# Shaping a nanobody against a VRR-NUC domain-containing protein

The target is a VRR-NUC domain-containing protein from unclassified Caudoviricetes.

Target sequence: MNYPSESVIQKQSIQALKTMGYTVYRSNSGNGGNYHIQALPKGFSDCFGYDKSGRYFEIEFKDHRGKPRDVQIENHERLTKDHIIHGLARSPEEAIKIVTHGLIGFGF

Starting nanobody, numbered sequentially along its chain: DVQLVESGGGLVQPGGSLRLSCAASESISNNYVMAWYRQGPGEQRELVAVIPPGRITIYADSVKGRFTISRDNAKNMVYLLMSNLRPEDTAVYYCNRKRGKPWGQGTQVTVSS

Backbone model:
Amino acid sequence: MNYPSESVIQKQSIQALKTMGYTVYRSNSGNGGNYHIQALPKGFSDCFGYDKSGRYFEIEFKDHRGKPRDVQIENHERLTKDHIIHGLARSPEEAIKIVTHGLIGFGF
Amino acid sequence: DVQLVESGGGLVQPGGSLRLSCAASESISNNYVMAWYRQGPGEQRELVAVIPPGRITIYADSVKGRFTISRDNAKNMVYLLMSNLRPEDTAVYYCNRKRGKPWGQGTQVTVSS
């Protein structure tokens, strides 16, 4: 059985969210285009965006074996304390669930 | 609906600085992405800077290194510190949350010698 890589999960999840009408950006896209993300903290999630009402979310992606690094856990703890929609997704379905249900800390 | 009041604009010489303020009528903390936009004469409104509720800030290339967006969630305030201003920064500046309506009246910034 072939399990998708983290990058495939991320790509499919971001595309699915965009198709559903959410705005989603990859965090590590660099300084390309017309915008610069300044001073990304260590452990920042793989993507971020906002829902249809403008509420912010972050999503960390892992494949089926991946574990969050310590700095990602610290970021998750800060996001949880601030009641920010976020989670760790291992599939597009989980990424959609985090955003549509406004989950906090899912998958960590 | 969140009402937004922009202030702090004015006439300034090139190289000068201004601090814009945005007061929101209700809480914008914890969940909303806030942004500053500007609209120059005969132009479409364009995004200038974005501040999600986290610790990151995002800037248009044209203002990177000169503008600083910040927020005070306890006071429902968003700020834009503009430095080293140029004539091309002349515009009406607006704040809003992403996907937000309605827009405020904006605050005029004019950079002229």
């Amino acid at each position: 059985m072939n399990y998708p890589s983290e990058s495939v999960i991320q790509k499919q999840s971001i595309q699915a969210l965009k198709t559903m009408g959410y705005t989603v950006y990859r965090s590590n896209s660099g300084n390309g285009g017309n915008y610069h993300i300044q001073a990304l903290p260590k452990g920042f999630s793989d993507c971020f965006g906002y829902d249809k009402s403008g509420r912010y979310f972050e999503i960390e992606f892992k494949d089926h074996r991946g574990k969050p690094r310590d700095v990602q856990i610290e970021n998750h703890e800060r996001l949880t304390k601030d009641h920010i929609i976020h989670g760790l997704a291992r599939s597009p379905e989980e990424a959609i669930k985090i955003v549509t249900h406004g989950l906090i800390g899912f998958g960590f | 609906d969140v009402q937004l009041v922009e202030s702090g604009g004015g006439l300034v010489q090139p190289g000068g600085s201004l601090r814009l303020s945005c007061a929101a009528s209700e809480s914008i903390s914890n969940n909303y992405v806030m942004a500053w936009y500007r609209q120059g004469p005969g132009e479409q409104r364009e995004l200038v800077a974005v501040i999600p509720p986290g610790r990151i800030t995002i800037y248009a290339d044209s203002v990177k290194g000169r503008f600083t967006i910040s927020r005070d969630n306890a006071k429902n305030m968003v700020y834009l510190l503009m430095s080293n201003l140029r004539p091309e920064d002349t515009a009406v500046y607006y704040c809003n949350r992403k996907r937000g309506k309605p827009w405020g009246q904006g605050t005029q910034v004019t950079v002229s010698s």

All structures here, and all judgments of whether binding rises, falls or holds, are computed rather than measured.

## The CDR2 face

The first candidate makes two CDR2 substitutions, R55F and I58V. Binder Arg55 sits near the like charge of target Arg78, while Ile58 rests against target Tyr35, Ile37 and Phe48. This variant is one to drop: it is predicted to bind worse, and the starting design remains the template, the best design so far. No reliable binding arrangement emerges, so contacts cannot show which change is responsible.

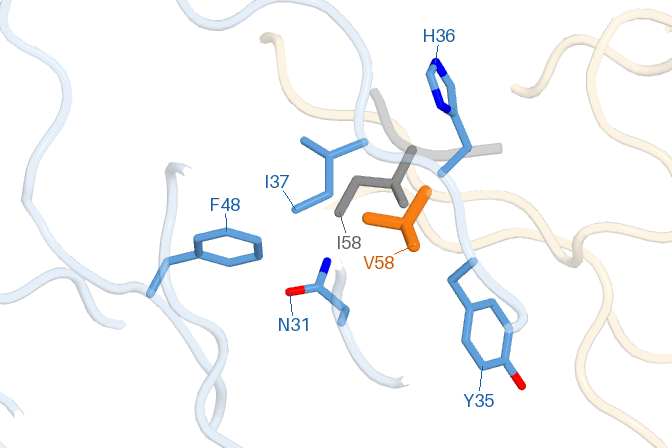
I58V, with the old side chain in gray, the new one in orange, and target residues including Tyr35, Ile37 and Phe48 in blue. Only one of the repeated predictions is pictured each time, with dashes for its possible hydrogen bonds; some don't hold up in repeat predictions, and the text doesn't count them.

## Contacts across the three loops

Next come Y32M in CDR1 and T57A in CDR2. Binder Tyr32 lies against target Gly54 and Arg55, and Thr57 shares a backbone hydrogen bond with target Gln38. Here the prediction is weaker binding, and the template stays. The modelled complex is too uncertain to reveal why.

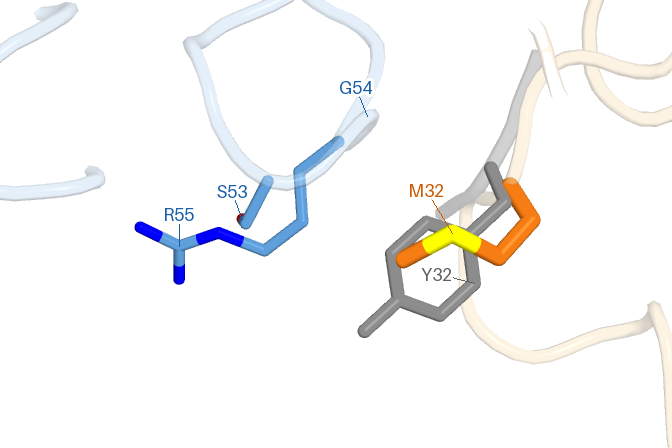
Y32M beside target Ser53, Gly54 and Arg55.

Y32I replaces the same tyrosine, this time together with K98M in CDR3, where the lysine leans on target Tyr50. Introducing the pair is expected to leave binding about the same, and neither is adopted. Binder Ile32 keeps the contact with target Arg55, and Met98 that with target Tyr50. Nonpolar surface may be enough to stand in for the original side chains.

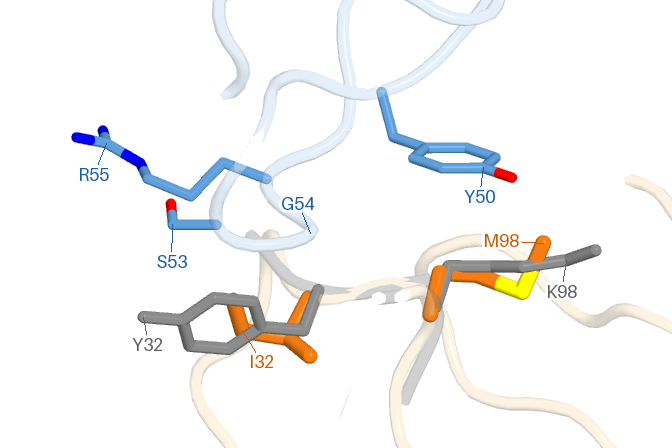
Y32I and K98M with target Tyr50, Ser53, Gly54 and Arg55.

The next candidate combines N31T in CDR1 with R99P in CDR3. Binder Asn31 pairs its backbone with that of target Tyr56. Binder Arg99 hydrogen-bonds to target Thr23 and the Gly21 backbone, and lies against target Tyr50 and Lys52. With these substitutions, the template is predicted to be outperformed, so both are carried forward.

In the binder, Thr31 keeps the backbone bond, while Pro99 has no lasting contact. Elsewhere, binder Tyr32, Val33 and Ile58 gain packing with target Ser53, Gly54 and Tyr25, respectively. A closer overall fit may outweigh the lost arginine bonds, though neither substitution can be credited alone.

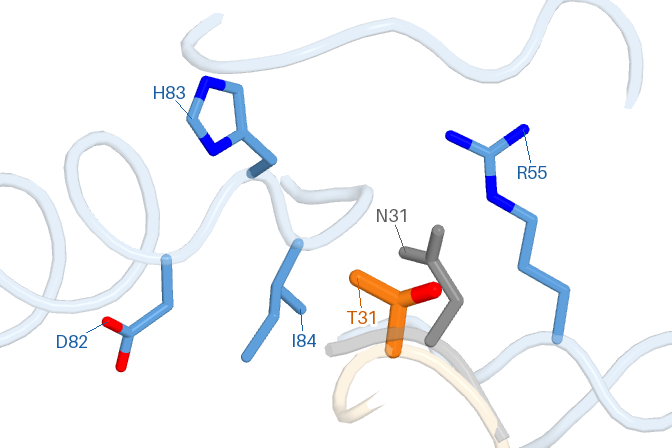
N31T near target Arg55, Asp82, His83 and Ile84.

N30S and Y59F follow. In CDR1, Asn30 only grazes target Asp82; in CDR2, Tyr59 bonds backbone to backbone with target His36 and rests on target Gln38. This variant is a keeper: it is predicted to bind better and becomes the template. Ser30 brushes target Ile84, and Phe59 preserves the tyrosine's contacts. The ring's hydroxyl appears dispensable, but the contacts do not explain the gain.

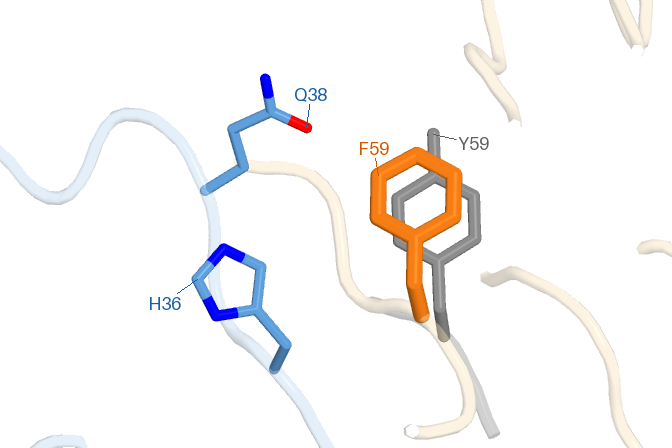
Y59F alongside target His36 and Gln38.

## The aromatic patch and the loop at target Ser53

V50D places an acid in CDR2, where valine lightly meets target Tyr25 and Tyr50. For this variant, computed binding is far worse, and valine stays. Asp50 only skims target Tyr25, while binder Val33 and Pro53 lose their packing with target Gly54 and Ile84, respectively. A likely reason is the cost of drawing a charge out of water into largely nonpolar surroundings.

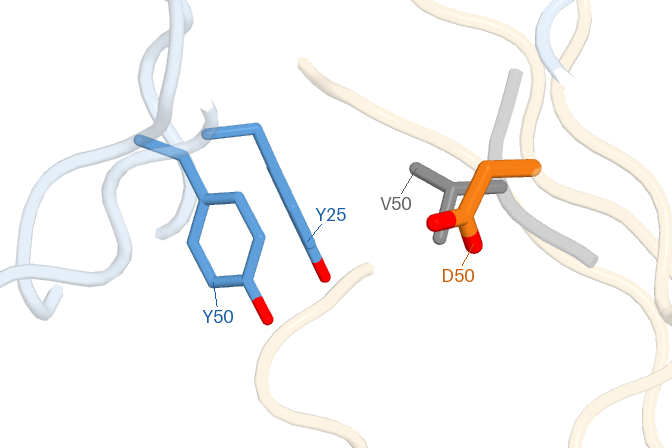
V50D near target Tyr25 and Tyr50.

K98Q removes the charge from a CDR3 residue that now lies against target Lys52 and Ser53. Introducing it is predicted to leave binding intact, and the template is unchanged. Gln98 still meets target Ser53, and the even outcome suggests that the positive charge matters little.

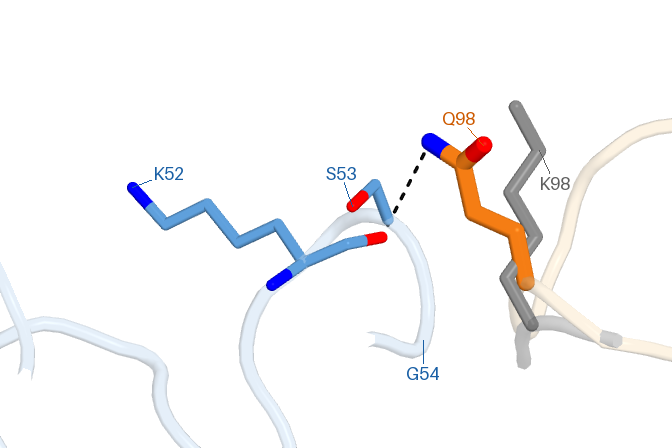
K98Q beside target Lys52, Ser53 and Gly54.

One position earlier, R97Y replaces an arginine that hydrogen-bonds to the backbone of target Ser53. If this goes ahead, the template is expected to remain the better binder, so arginine is retained. Tyr97 makes only glancing contact with target Ser53 and Gly54. The hydrogen bond is gone, perhaps because a rigid ring cannot position its hydroxyl to replace it.

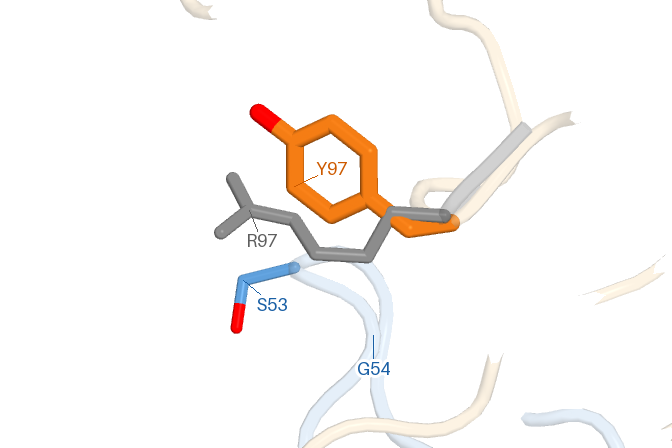
R97Y with target Ser53 and Gly54.

## Around target Phe48 and Tyr56

R55E and I58Y reverse a charge and enlarge a side chain in CDR2. Binder Arg55 now just brushes target Gln38 and Ala39, while Ile58 nestles among target Tyr25, Tyr35 and Phe48. This variant is dropped, with far worse predicted binding and no dependable model of the complex. Tyrosine may crowd the target's rings, but its effect cannot be separated from the charge reversal.

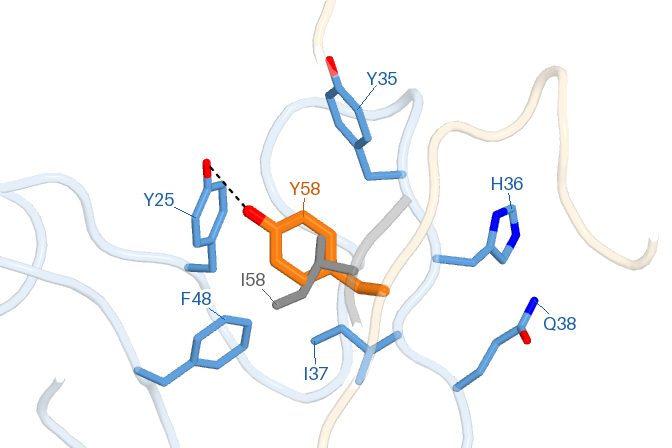
I58Y amid target residues including Tyr25, Tyr35 and Phe48.

I56W enlarges the CDR2 residue that sits against target Leu40, Phe44 and Phe48. The computed verdict is much weaker binding, so isoleucine stays. Trp56 keeps those partners and also reaches target Ile37, Pro41 and Tyr56, while binder Lys98 gains a hydrogen bond to the target Lys52 backbone. More contact need not mean a better fit: the bulky indole may strain a site suited to isoleucine.

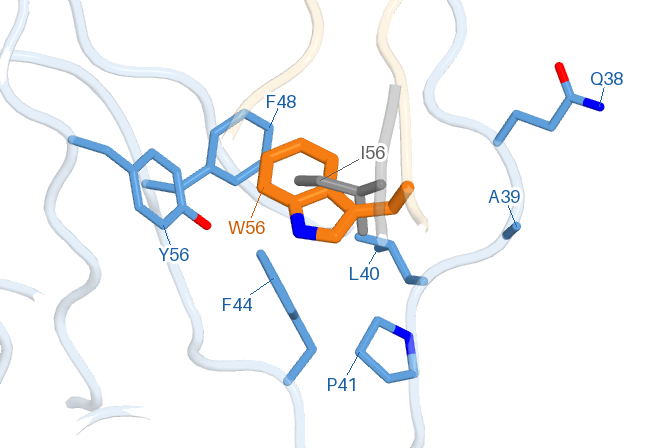
I56W with target residues including Leu40, Pro41, Phe44, Phe48 and Tyr56.

T31A trims the CDR1 threonine, which touches target Ile84 and shares a backbone bond with target Tyr56. Introducing alanine is predicted to lower binding, and it is not kept. Ala31 holds the backbone bond but meets target Arg55 instead of Ile84. Threonine's side chain therefore seems to contribute, plausibly through its contact with that nonpolar isoleucine.

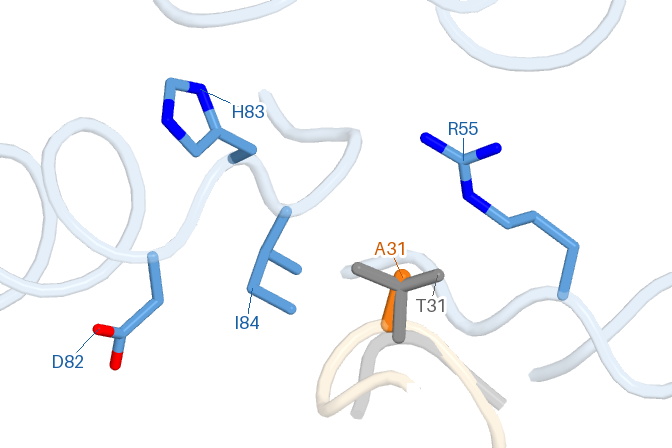
T31A near target Arg55, Asp82, His83 and Ile84.

T31N returns that threonine to the original asparagine, alongside P52L in CDR2, where proline rests on target Tyr56. With both in place, the template is predicted to be the better binder by far, and it stands. The candidate settles into no trustworthy arrangement on the target. Since the starting design accommodates asparagine, suspicion falls on the loss of the compact, rigid proline, although the pair does not isolate it.

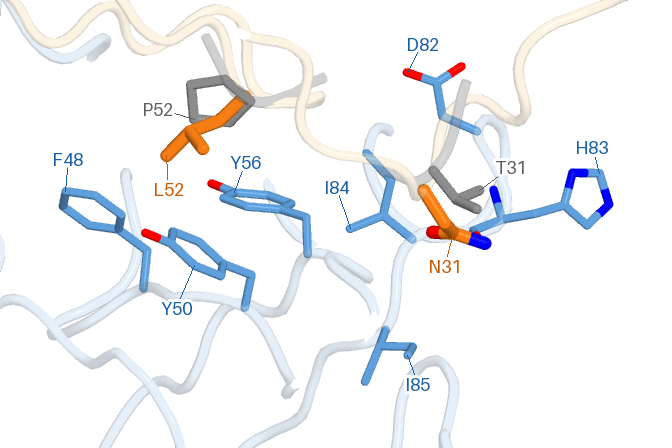
T31N and P52L with target residues including Phe48, Tyr50, Tyr56 and Ile84.

## Around target Gln38 and Lys52

F59M and P99F alter CDR2 and CDR3 together. Binder Phe59 lies on target Gln38 and pairs with the target His36 backbone, while Pro99 scarcely reaches target Lys52. This variant is discarded, since its modelled binding is far worse.

Met59 preserves the old contacts, Phe99 presses on target Tyr50 and Lys52, and binder Arg55 gains a hydrogen bond to target Asn75. However, binder Thr31 and Pro53 lose their packing with target Ile84, as does Val33 with target Gly54. The pair may shift the nanobody away from more valuable contacts.

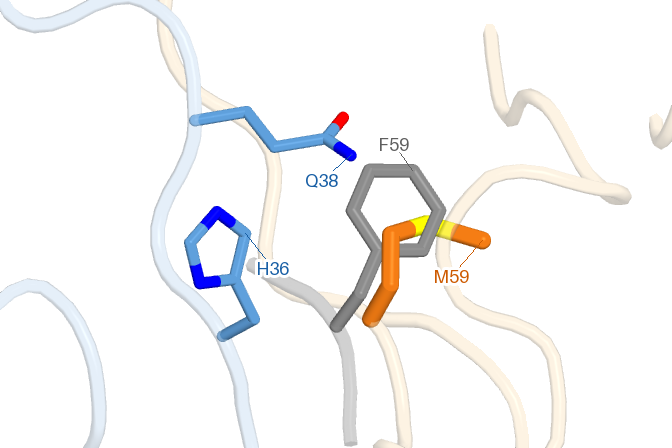
F59M alongside target His36 and Gln38.

R55W alone changes the CDR2 arginine that skirts target Gln38 and Ala39. Here the prediction is poorer binding, and the template holds. Trp55 settles against target Pro41, and binder Thr57 gains a hydrogen bond to target Gln38. These added contacts do not account for the decline.

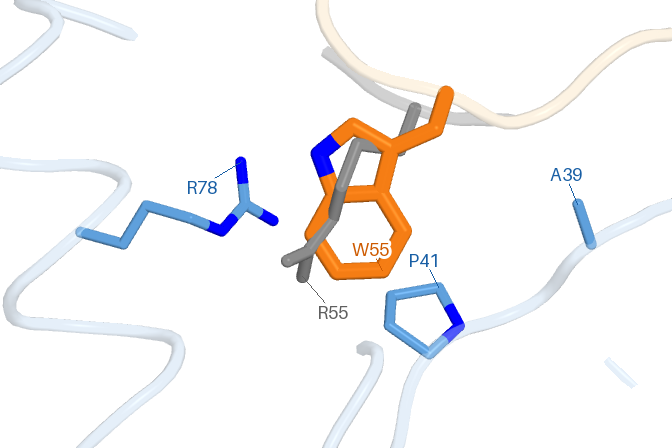
R55W near target Ala39, Pro41 and Arg78.

K98G removes the CDR3 side chain that lies against target Lys52 and Ser53. Introducing glycine is predicted to raise binding greatly, making this the new template. Gly98 itself only grazes target Lys52, Ser53 and Gly54. However, binder Gly100 now forms a backbone bond with target Lys52, and binder Val50 and Pro99 close onto target Tyr50. Glutamine and methionine (the latter in a pair) remove the charge without benefit, so glycine's small size or backbone freedom probably lets the loop seat more closely.

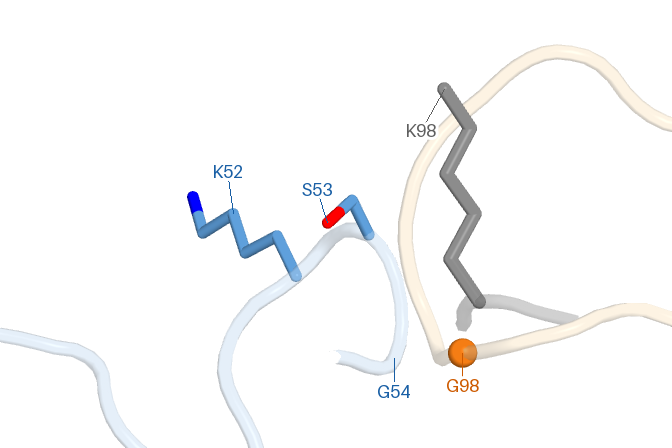
K98G beside target Lys52, Ser53 and Gly54.

R97S shortens the neighboring arginine, which in this template only skims target Ser53 and Gly54. If it goes ahead, the template is expected to be matched, and the substitution is not carried forward. Ser97 hydrogen-bonds to the target Ser53 backbone. A small polar residue seems acceptable here, though its bond brings no clear advantage.

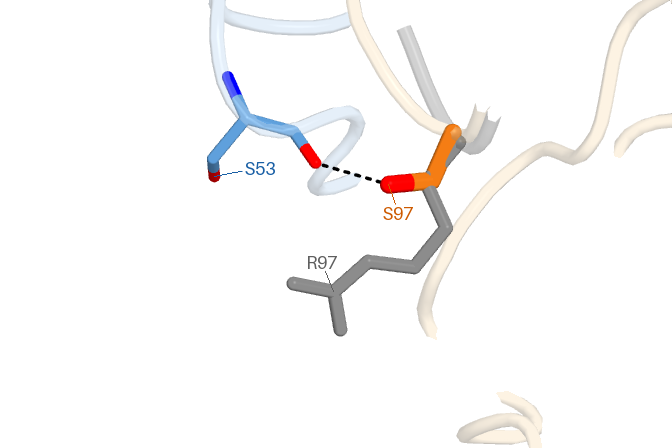
R97S with target Ser53.

R97K changes that same lightly engaged arginine, together with T57A in CDR2, where threonine pairs with the target Gln38 backbone. This variant is set aside, as it is predicted to bind worse. Lys97 remains peripheral, and Ala57 keeps the pairing and adds a bond from its backbone to target Gln38.

Binder Arg55 gains a salt bridge with target Glu58 but approaches the like charge of target Arg78. Binder Ile58 picks up target Ile37, while Ile56 loses target Phe44. Repulsion and lost packing may outweigh the gains. Both candidates containing T57A fare worse, but neither tests it alone.

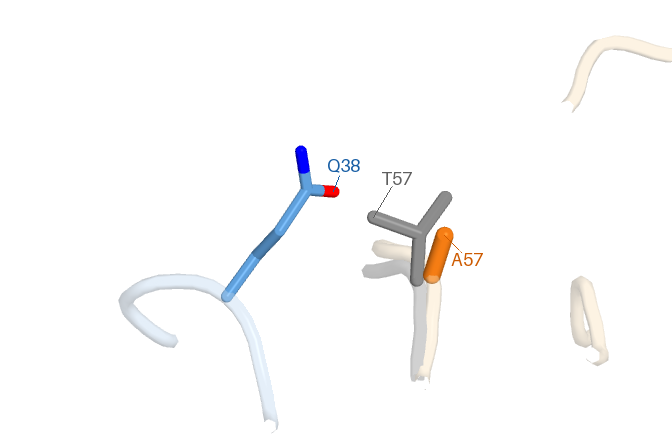
T57A beside target Gln38.

## CDR1 along the strand at target Gly54

Y32Q and V33N put amide side chains into CDR1. Binder Tyr32 covers target Ser53, Gly54 and Arg55. Binder Val33 fits against target Tyr50, Gly54 and Tyr56, and shares a backbone bond with that glycine. For this variant, predicted binding is far worse, and the template stays. No convincing complex is modelled; lost nonpolar packing is a plausible cause, but either substitution could be responsible.

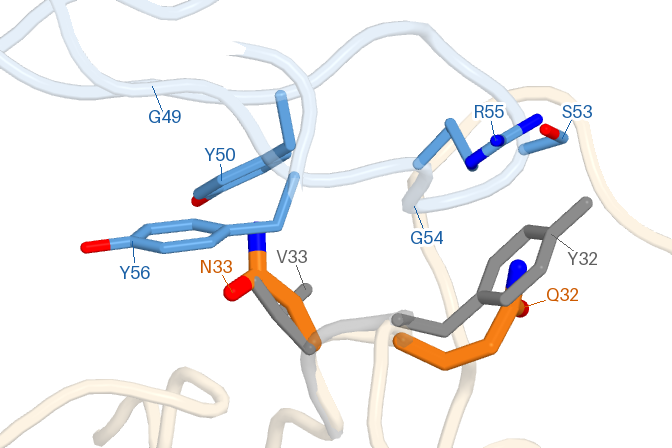
Y32Q and V33N, laid onto the earlier design's pose, with target residues including Tyr50, Gly54, Arg55 and Tyr56.

## The whole interface

The best design carries N30S, N31T, Y59F, K98G and R99P. It is predicted to bind far better than the starting nanobody, and its interface is modelled with confidence.

Final sequence: DVQLVESGGGLVQPGGSLRLSCAASESISSTYVMAWYRQGPGEQRELVAVIPPGRITIFADSVKGRFTISRDNAKNMVYLLMSNLRPEDTAVYYCNRGPGKPWGQGTQVTVSS

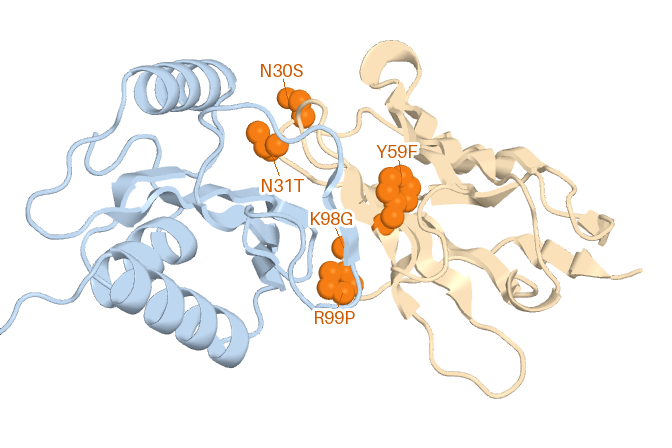
The final complex, with the target in pale blue, the binder in pale orange, and side chains that differ from the start as orange spheres.

The predictions favor a binder anchored by backbone hydrogen bonds. Binder Thr31 and Val33 pair with target Tyr56 and Gly54; binder Thr57, Phe59 and framework Asp61 with target Gln38, His36 and Asn34; and binder Gly100 with target Lys52.

Between these anchors, they favor modestly sized nonpolar side chains: binder Val33, Val50, Pro52 and Pro53 around target Tyr50 and Tyr56, and binder Ile56 and Ile58 around target Phe48. Threonine is preferred to alanine at binder position 31, and glycine at 98 gives the clearest individual gain, while position 97 accepts arginine or serine.

The changes to avoid in the binder are an acid at 50, tryptophan at 55 or 56, tyrosine at 97, and polar replacements at 32 and 33 together. Overall, the predictions favor a snug fit that lets the backbones meet over added bulk that merely touches more of the target.